# Minibinder substitutions against a bacterial DUF2000 protein

The target is a bacterial DUF2000 domain-containing protein. Its site combines a largely hydrophobic patch of strand and loop with a helix bearing basic residues and loops at both ends of the chain.

Target sequence: MYADNELKFVAVLNEKIELPKLLNALGHMVAGLVAQHEDREKMRFLQYHDGSGGLHPAISFYPFIVLKARNGNQIRTLRQQAIEAGIVHCDFVDTMLGASAEDQLAKTRATKEQDLNYFGICLFGEREVIGALTKKFSLFSS

Starting 63-residue minibinder: SLEDLSDYEILEKTLDMVDEVARERGWSDEKAYGVELEAIQIAQKHGGKYALEQFLQYARDNR

Backbone model:
């Protein structure tokens, strides 16, 4: 019996950033989002068994939609809106790239929020709420 | 109407329609998930309008 799909993941990526960096950032953001989420059962990770009896690690049942933003300031605004709405999120900023975690932490600490360049943000929550927050962005495609 | 909607908005409506069809026809969660995943992948590549058209054809062909 099919259950209604009321939740979704959305990622919004900065189109000015080269794709390999965005792919890396997306992986980190999703890992961070899942790791901080208080109730992972709401994400409905499914277990997959193959025809040989092997178990493959789960992915979420809910849709994952990737959007693009014109620049990092649009993502900054979305992040603030997500905070105000209480939507769980994880962002990735330019100072998180570097030679080591020590360098990344130091550079991020030394940078005011207004000066960060946002590569992306990912969100998880109710489709209507996230849809309203993200409706101005385009699908990440041609 | 659909003419005023972005591809993202059309995709969201397509996913709503998948939910409705899945409920009406008694699709399993796994089938509905697969149909939604394909619609998202098609929309990411070709746009929301094309993804909607492909879903409607699928729904007609696979009642």
């Amino acid at each position: 019996m099919y259950a209604d799909n009321e939740l979704k993941f959305v990622a919004v990526l900065n189109e000015k950033i080269e794709l390999p960096k965005l792919l890396n950032a997306l992986g980190h953001m999703v890992a961070g989002l899942v790791a901080q989420h208080e109730d992972r059962e709401k994400m409905r990770f499914l277990q997959y068994h193959d025809g040989s009896g092997g178990l493959h690690p789960a992915i979420s049942f809910y849709p994952f939609i990737v959007l693009k933003a014109r620049n990092g300031n649009q993502i900054r605004t979305l992040r603030q809106q997500a905070i105000e709405a209480g939507i769980v999120h994880c962002d990735f900023v330019d100072t998180m790239l570097g030679a080591s975690a020590e360098d990344q932490l130091a550079k991020t600490r030394a940078t005011k929020e207004q000066d960060l360049n946002y590569f992306g943000i990912c969100l998880f929550g109710e489709r209507e709420v996230i849809g309203a927050l993200t409706k101005k962005f385009s699908l990440f495609s041609s | 109407s659909l003419e005023d909607l972005s591809d993202y908005e059309i995709l969201e409506k397509t996913l709503d329609m998948v939910d409705e069809v899945a409920r009406e026809r008694g699709w399993s969660d796994e089938k509905a998930y697969g149909v939604e995943l394909e619609a998202i992948q098609i929309a990411q590549k070709h746009g929301g309008k094309y993804a909607l058209e492909q879903f409607l054809q699928y729904a007609r062909d696979n009642r």

All structures and outcomes here come from computation, not measurement. Each variant is made from the working design, the best so far, and compared with it.

## Q44M

Binder Q44, in helix 2, hydrogen-bonds to the backbone of target V66 and F140. Q44M is predicted to make a poorer binder. Methionine only grazes these residues, and losing the amide's hydrogen bonds probably explains the drop.

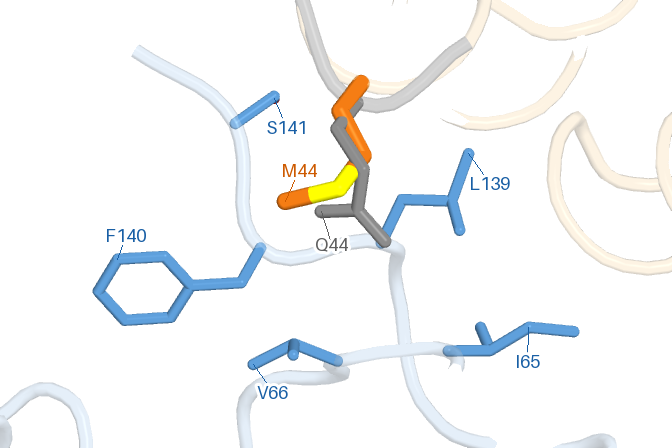
Q44M beside target V66 and F140, with the old side chain gray, the new one orange and target residues blue. Throughout, dashed lines are the polar contacts of just the one model drawn; some don't hold up in repeat predictions, and the text doesn't count them.

## E36H

Binder E36, in helix 2, hydrogen-bonds to target N5. Following E36H, the modelled complex is about equally stable. Histidine keeps that bond, suggesting the negative charge is dispensable. The working design retains glutamate.

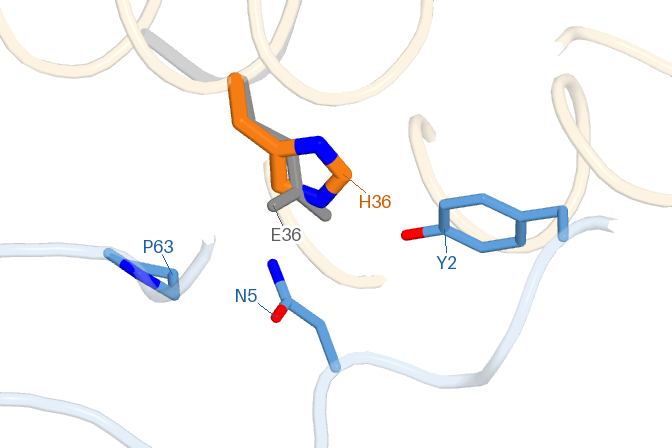
E36H near target Y2, N5 and P63.

## Y33S

Binder Y33, in helix 2, rests against target F61. The prediction for Y33S is favorable, and it enters the working design. Serine still touches F61 and adds a hydrogen bond to its backbone, which a short side chain may be better placed to reach. Binder I40 also gains contact with target I65.

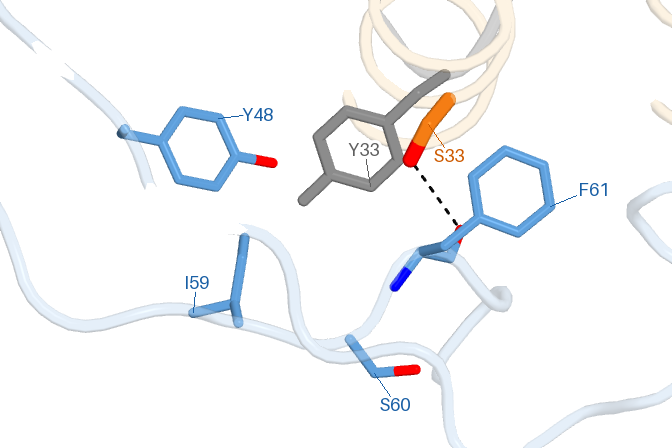
Y33S beside target I59, S60 and F61.

## E12K

Binder E12, in helix 1, forms salt bridges with target K8 and R127. E12K yields a binder expected to grip far less firmly. No reliable bound arrangement emerges, plausibly because lysine brings positive charge between two basic residues.

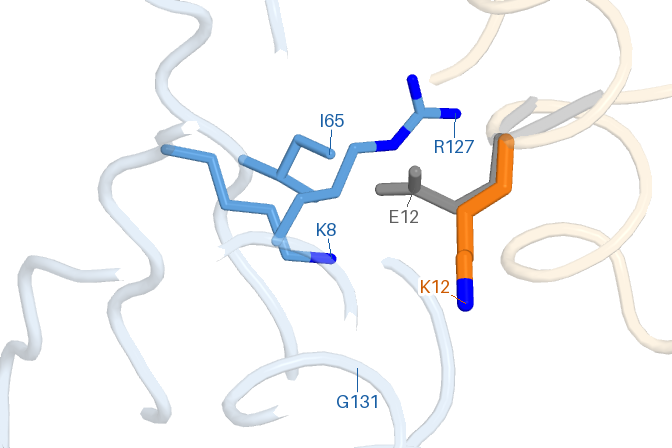
E12K overlaid on the earlier design's pose, near target K8 and R127.

## L15W and D29K

Binder L15, in helix 1, touches target P63. Binder D29, in helix 2, contacts target Y2 and F61, pairs with R44 and lies near the like-charged D4. Together, L15W and D29K are predicted to make a much poorer binder. Tryptophan meets target K8, P63, I65 and R127, while lysine loses aspartate's contacts and sits near R44. Repulsion or crowding could be responsible, but this variant cannot separate them.

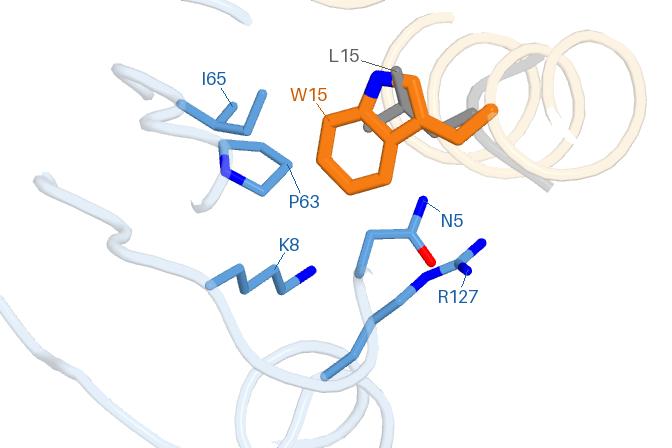
L15W among target K8, P63, I65 and R127.

## D19E

Binder D19, in helix 1, touches and hydrogen-bonds to target N5. After D19E, the computed complex is about as stable as before, and aspartate stays. The longer glutamate keeps those contacts and adds a salt bridge to target R127, apparently for little net benefit.

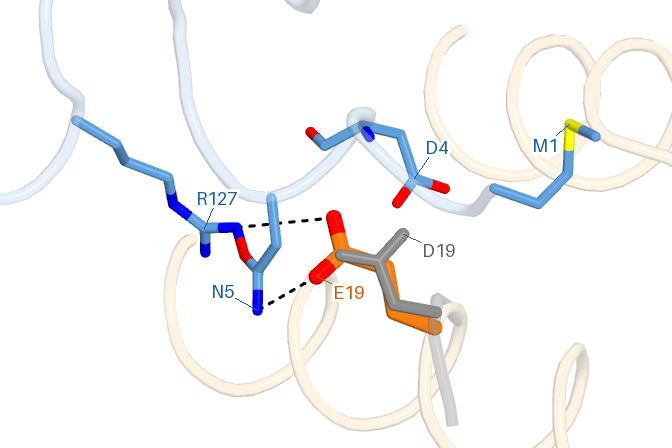
D19E near target N5 and R127.

## L15T

Binder L15 lies against target P63. L15T is predicted to be unfavorable. Threonine loses that contact and only brushes target N5 and R127, while binder E12 loses its salt bridge to R127. The smaller, more polar side chain probably fills this space less well.

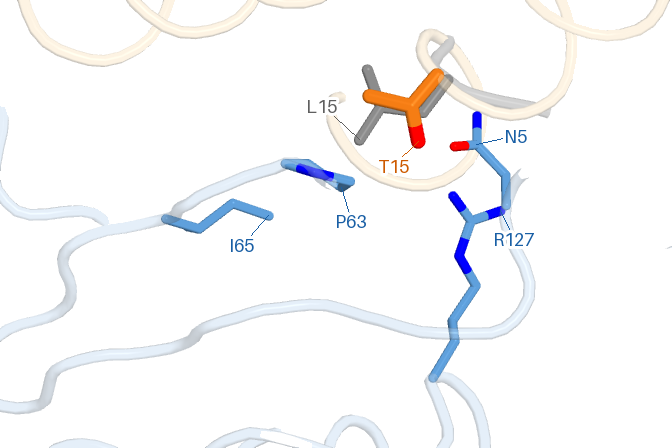
L15T near target N5, P63 and R127.

## E12Y

Binder E12 pairs with the charges of target K8 and R127. E12Y yields a binder predicted to grip about as firmly, and it is not adopted. Tyrosine lies against target K8, I65, R127 and G131, hydrogen-bonding to the backbone of the last two. These contacts seem to offset the lost salt bridges without introducing lysine's repulsion.

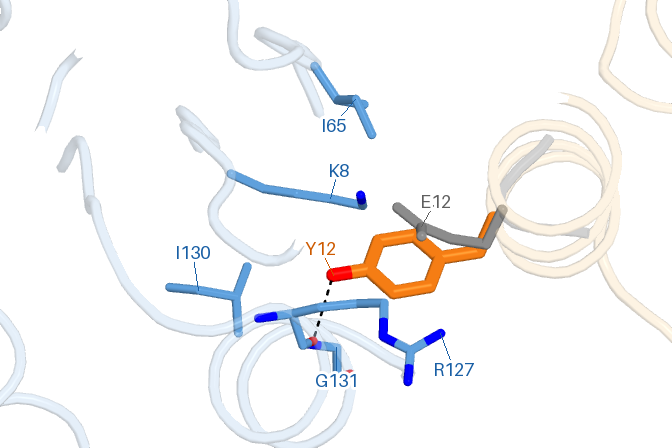
E12Y among target K8, I65, R127 and G131.

## L11G

Binder L11, in helix 1, makes a hydrophobic contact with target I65. L11G is predicted to leave a far poorer binder, with no dependable placement on the target. Glycine removes the side chain and tends to destabilize helices, and either effect could matter.

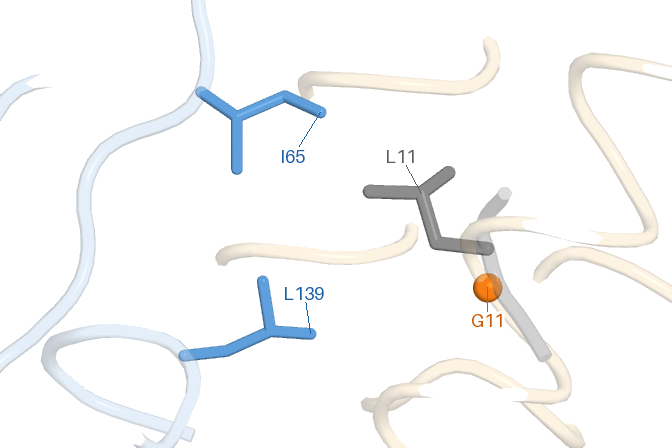
L11G overlaid on the earlier design's pose, near target I65 and L139.

## D29H and S33V

Binder D29 contacts target Y2, F61 and R44, while binder S33 bonds to the F61 backbone. Following D29H and S33V, the modelled complex is less stable. Histidine keeps only F61, and valine touches target L46 and F61 without a hydrogen bond. The loss of that bond, of the R44 salt bridge, or of both may be the cause.

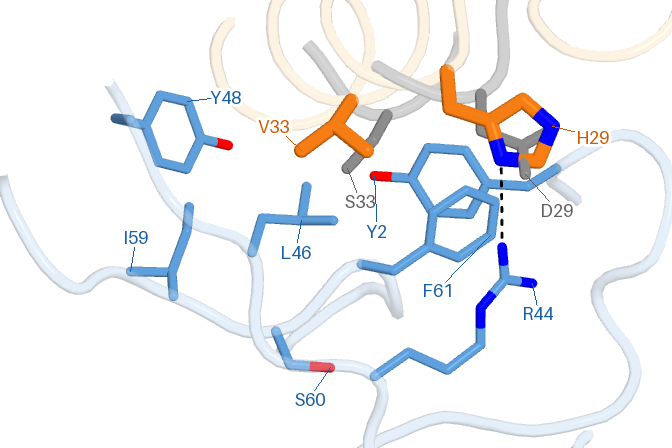
D29H and S33V near target Y2, R44, L46 and F61.

## E36I and L37K

Binder E36 hydrogen-bonds to target N5, and its helix 2 neighbor L37 hardly reaches target I59. The computed effect of E36I with L37K is favorable, and both join the working design. Isoleucine fits against target N5 and P63, while lysine lies along I59 and bonds to the S60 backbone. Nonpolar packing and the new hydrogen bond may both help, though neither substitution is tested alone.

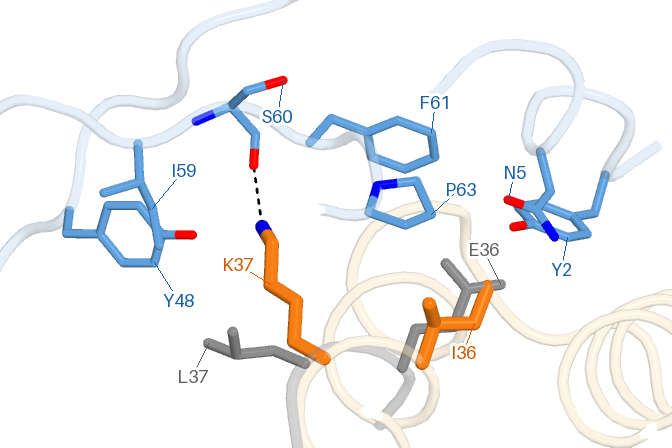
E36I and L37K beside target N5, I59, S60 and P63.

## L15E and G48W

Binder L15 now only skims target N5, I65 and R127, and binder G48, in helix 3, has marginal contact with target L139. L15E with G48W yields a binder expected to hold far less firmly. The complex cannot be modelled with confidence. A charge beside the hydrophobic patch or a bulky ring replacing glycine could each disrupt it.

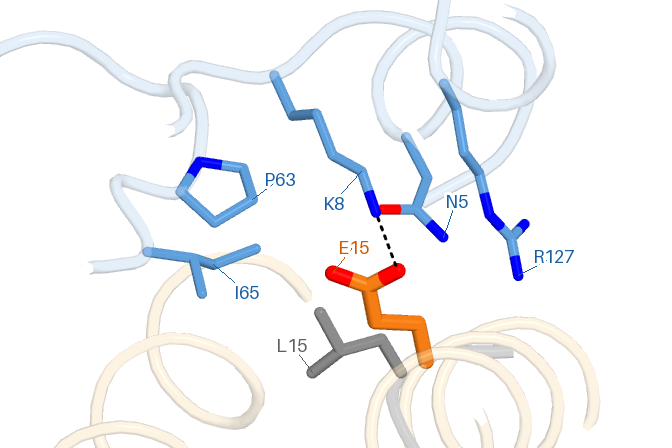
L15E near target N5, P63, I65 and R127.

## L15W

Binder L15 again starts in faint contact with target N5, I65 and R127. L15W alone is predicted to leave binding essentially unchanged, so leucine stays. Tryptophan reaches target N5, K8, P63 and R127, but the binder loses contacts elsewhere with target Y2 and R44, perhaps cancelling the gain.

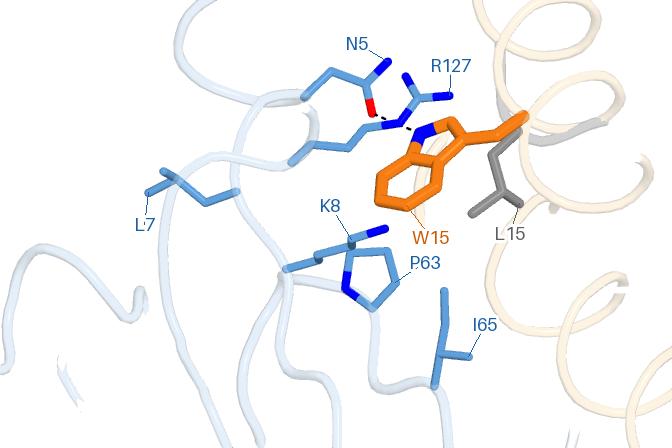
L15W among target N5, K8, P63 and R127.

## S33L

Binder S33 touches target F61 and hydrogen-bonds to its backbone. With S33L, the predicted complex is much less stable. Leucine still meets F61 but cannot make the bond, and binder K37 loses contact with target I59. Alongside the tyrosine and valine results, this suggests a need for a small hydrogen-bonding side chain.

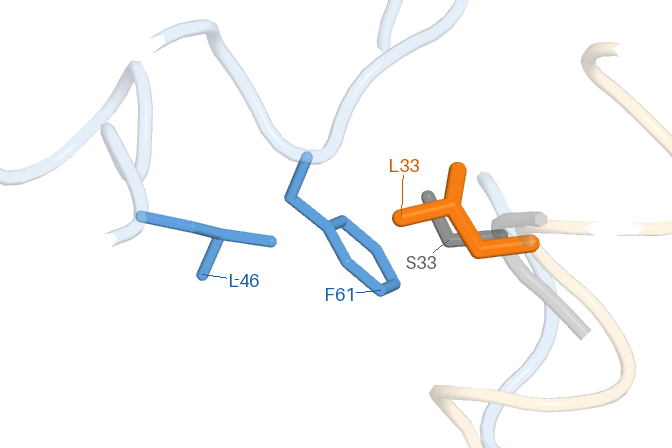
S33L beside target L46 and F61.

## Q44Y

Binder Q44 bridges the backbones of target V66 and F140. The prediction for Q44Y is unfavorable. Tyrosine keeps the packing and bond at V66 but loses the bond to F140. As with methionine, the likely shortcoming is that it does not reproduce the amide's bridge.

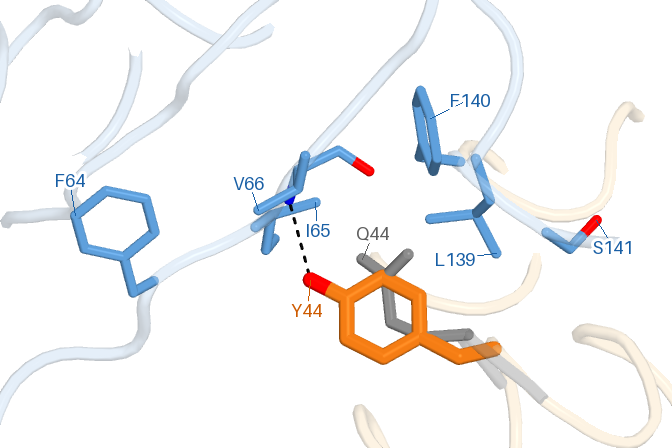
Q44Y beside target V66 and F140.

## I40E

Binder I40, in helix 2, sits against target P63, F64 and I65. I40E yields a binder predicted to grip less firmly. Glutamate bonds to the F64 backbone but stays packed against only P63. That bond probably fails to repay the lost packing and the cost of placing a charge on a nonpolar surface.

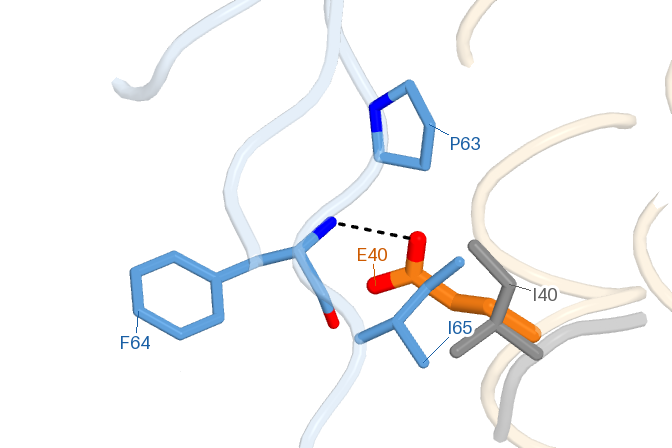
I40E beside target P63, F64 and I65.

## Y8K and K45E

Binder Y8, in helix 1, hydrogen-bonds to target K8 and T134 and nestles among I65, L67, K135 and L139. Binder K45, in helix 2, just brushes target S142. Y8K with K45E is predicted to give a poorer binder. The new lysine retains target L67 and L139 and bonds to the backbone of T134, K135 and F137, while the glutamate makes no lasting contact. Losing the aromatic ring is a plausible cause, but K45E may contribute.

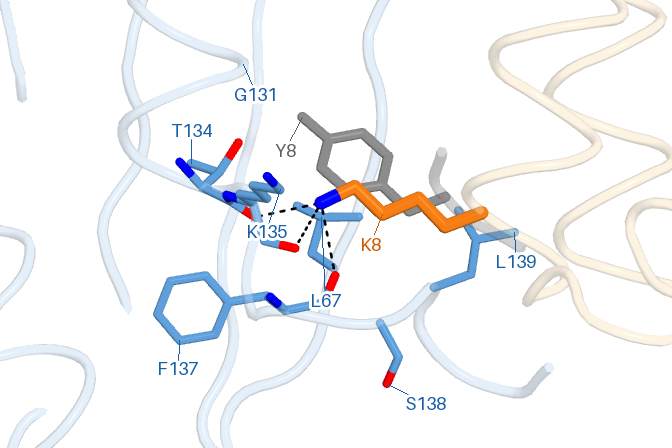
Y8K among target L67, T134, K135, F137 and L139.

## D29K

Binder D29 touches target Y2 and F61 and forms a salt bridge with R44. Following D29K alone, the modelled complex is more stable, and the substitution is kept. Lysine pairs with target D4, bonds to the Y2 backbone and lies against Y2, A3 and F61. Binder D19 also gains bonds to the backbone of target Y2 and A3.

Closer engagement of the target's N-terminal loop probably explains the gain. In the earlier pairing with L15W, before E36I and L37K, this lysine sits near target R44 instead, so its value appears to depend on context.

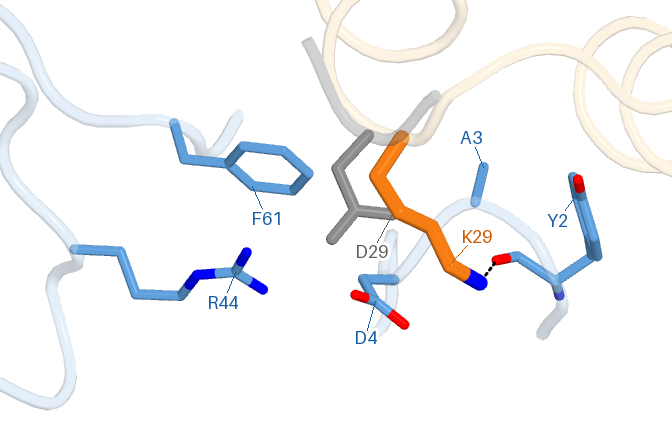
D29K among target Y2, A3, D4, R44 and F61.

## The final design

The best design carries D29K, Y33S, E36I and L37K. It is predicted to bind far better than the starting design, with a confidently modelled interface.

Final sequence: SLEDLSDYEILEKTLDMVDEVARERGWSKEKASGVIKEAIQIAQKHGGKYALEQFLQYARDNR

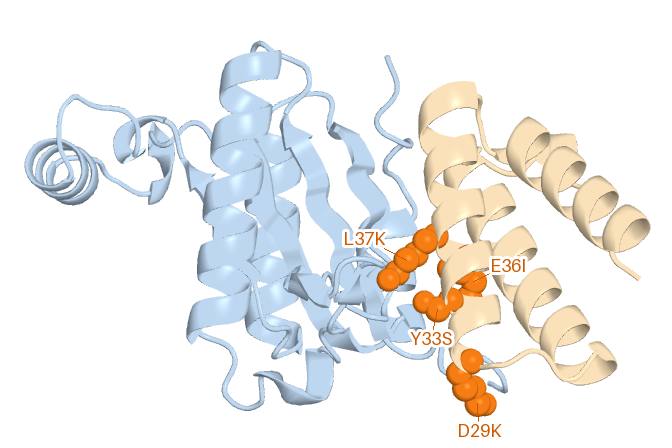
The whole final complex, with the target pale blue, the binder pale orange and side chains that differ from the start as orange spheres.

## What this target wants from a binder

The predictions favor a nonpolar center over target P63, I65, L67 and L139, supplied by aromatic Y8 and aliphatic L11 and I40 on the binder. Binder I36 and K37 help as a pair, and position 15 accepts leucine or, in the setting where it is tested alone, tryptophan.

Around that center, they favor hydrogen bonds to the target's backbone, from binder S33 to F61, K37 to S60, and Q44 to both V66 and F140. Binder position 12 suits glutamate or tyrosine opposite target K8 and R127, and position 19 takes either acidic residue. Lysine suits position 29 when it can pair with target D4.

On the binder, the predictions argue against positive charge at 12, glycine at 11, threonine at 15, bulky side chains at 33, negative charge at 40, and replacements at 44 that give up either backbone bond.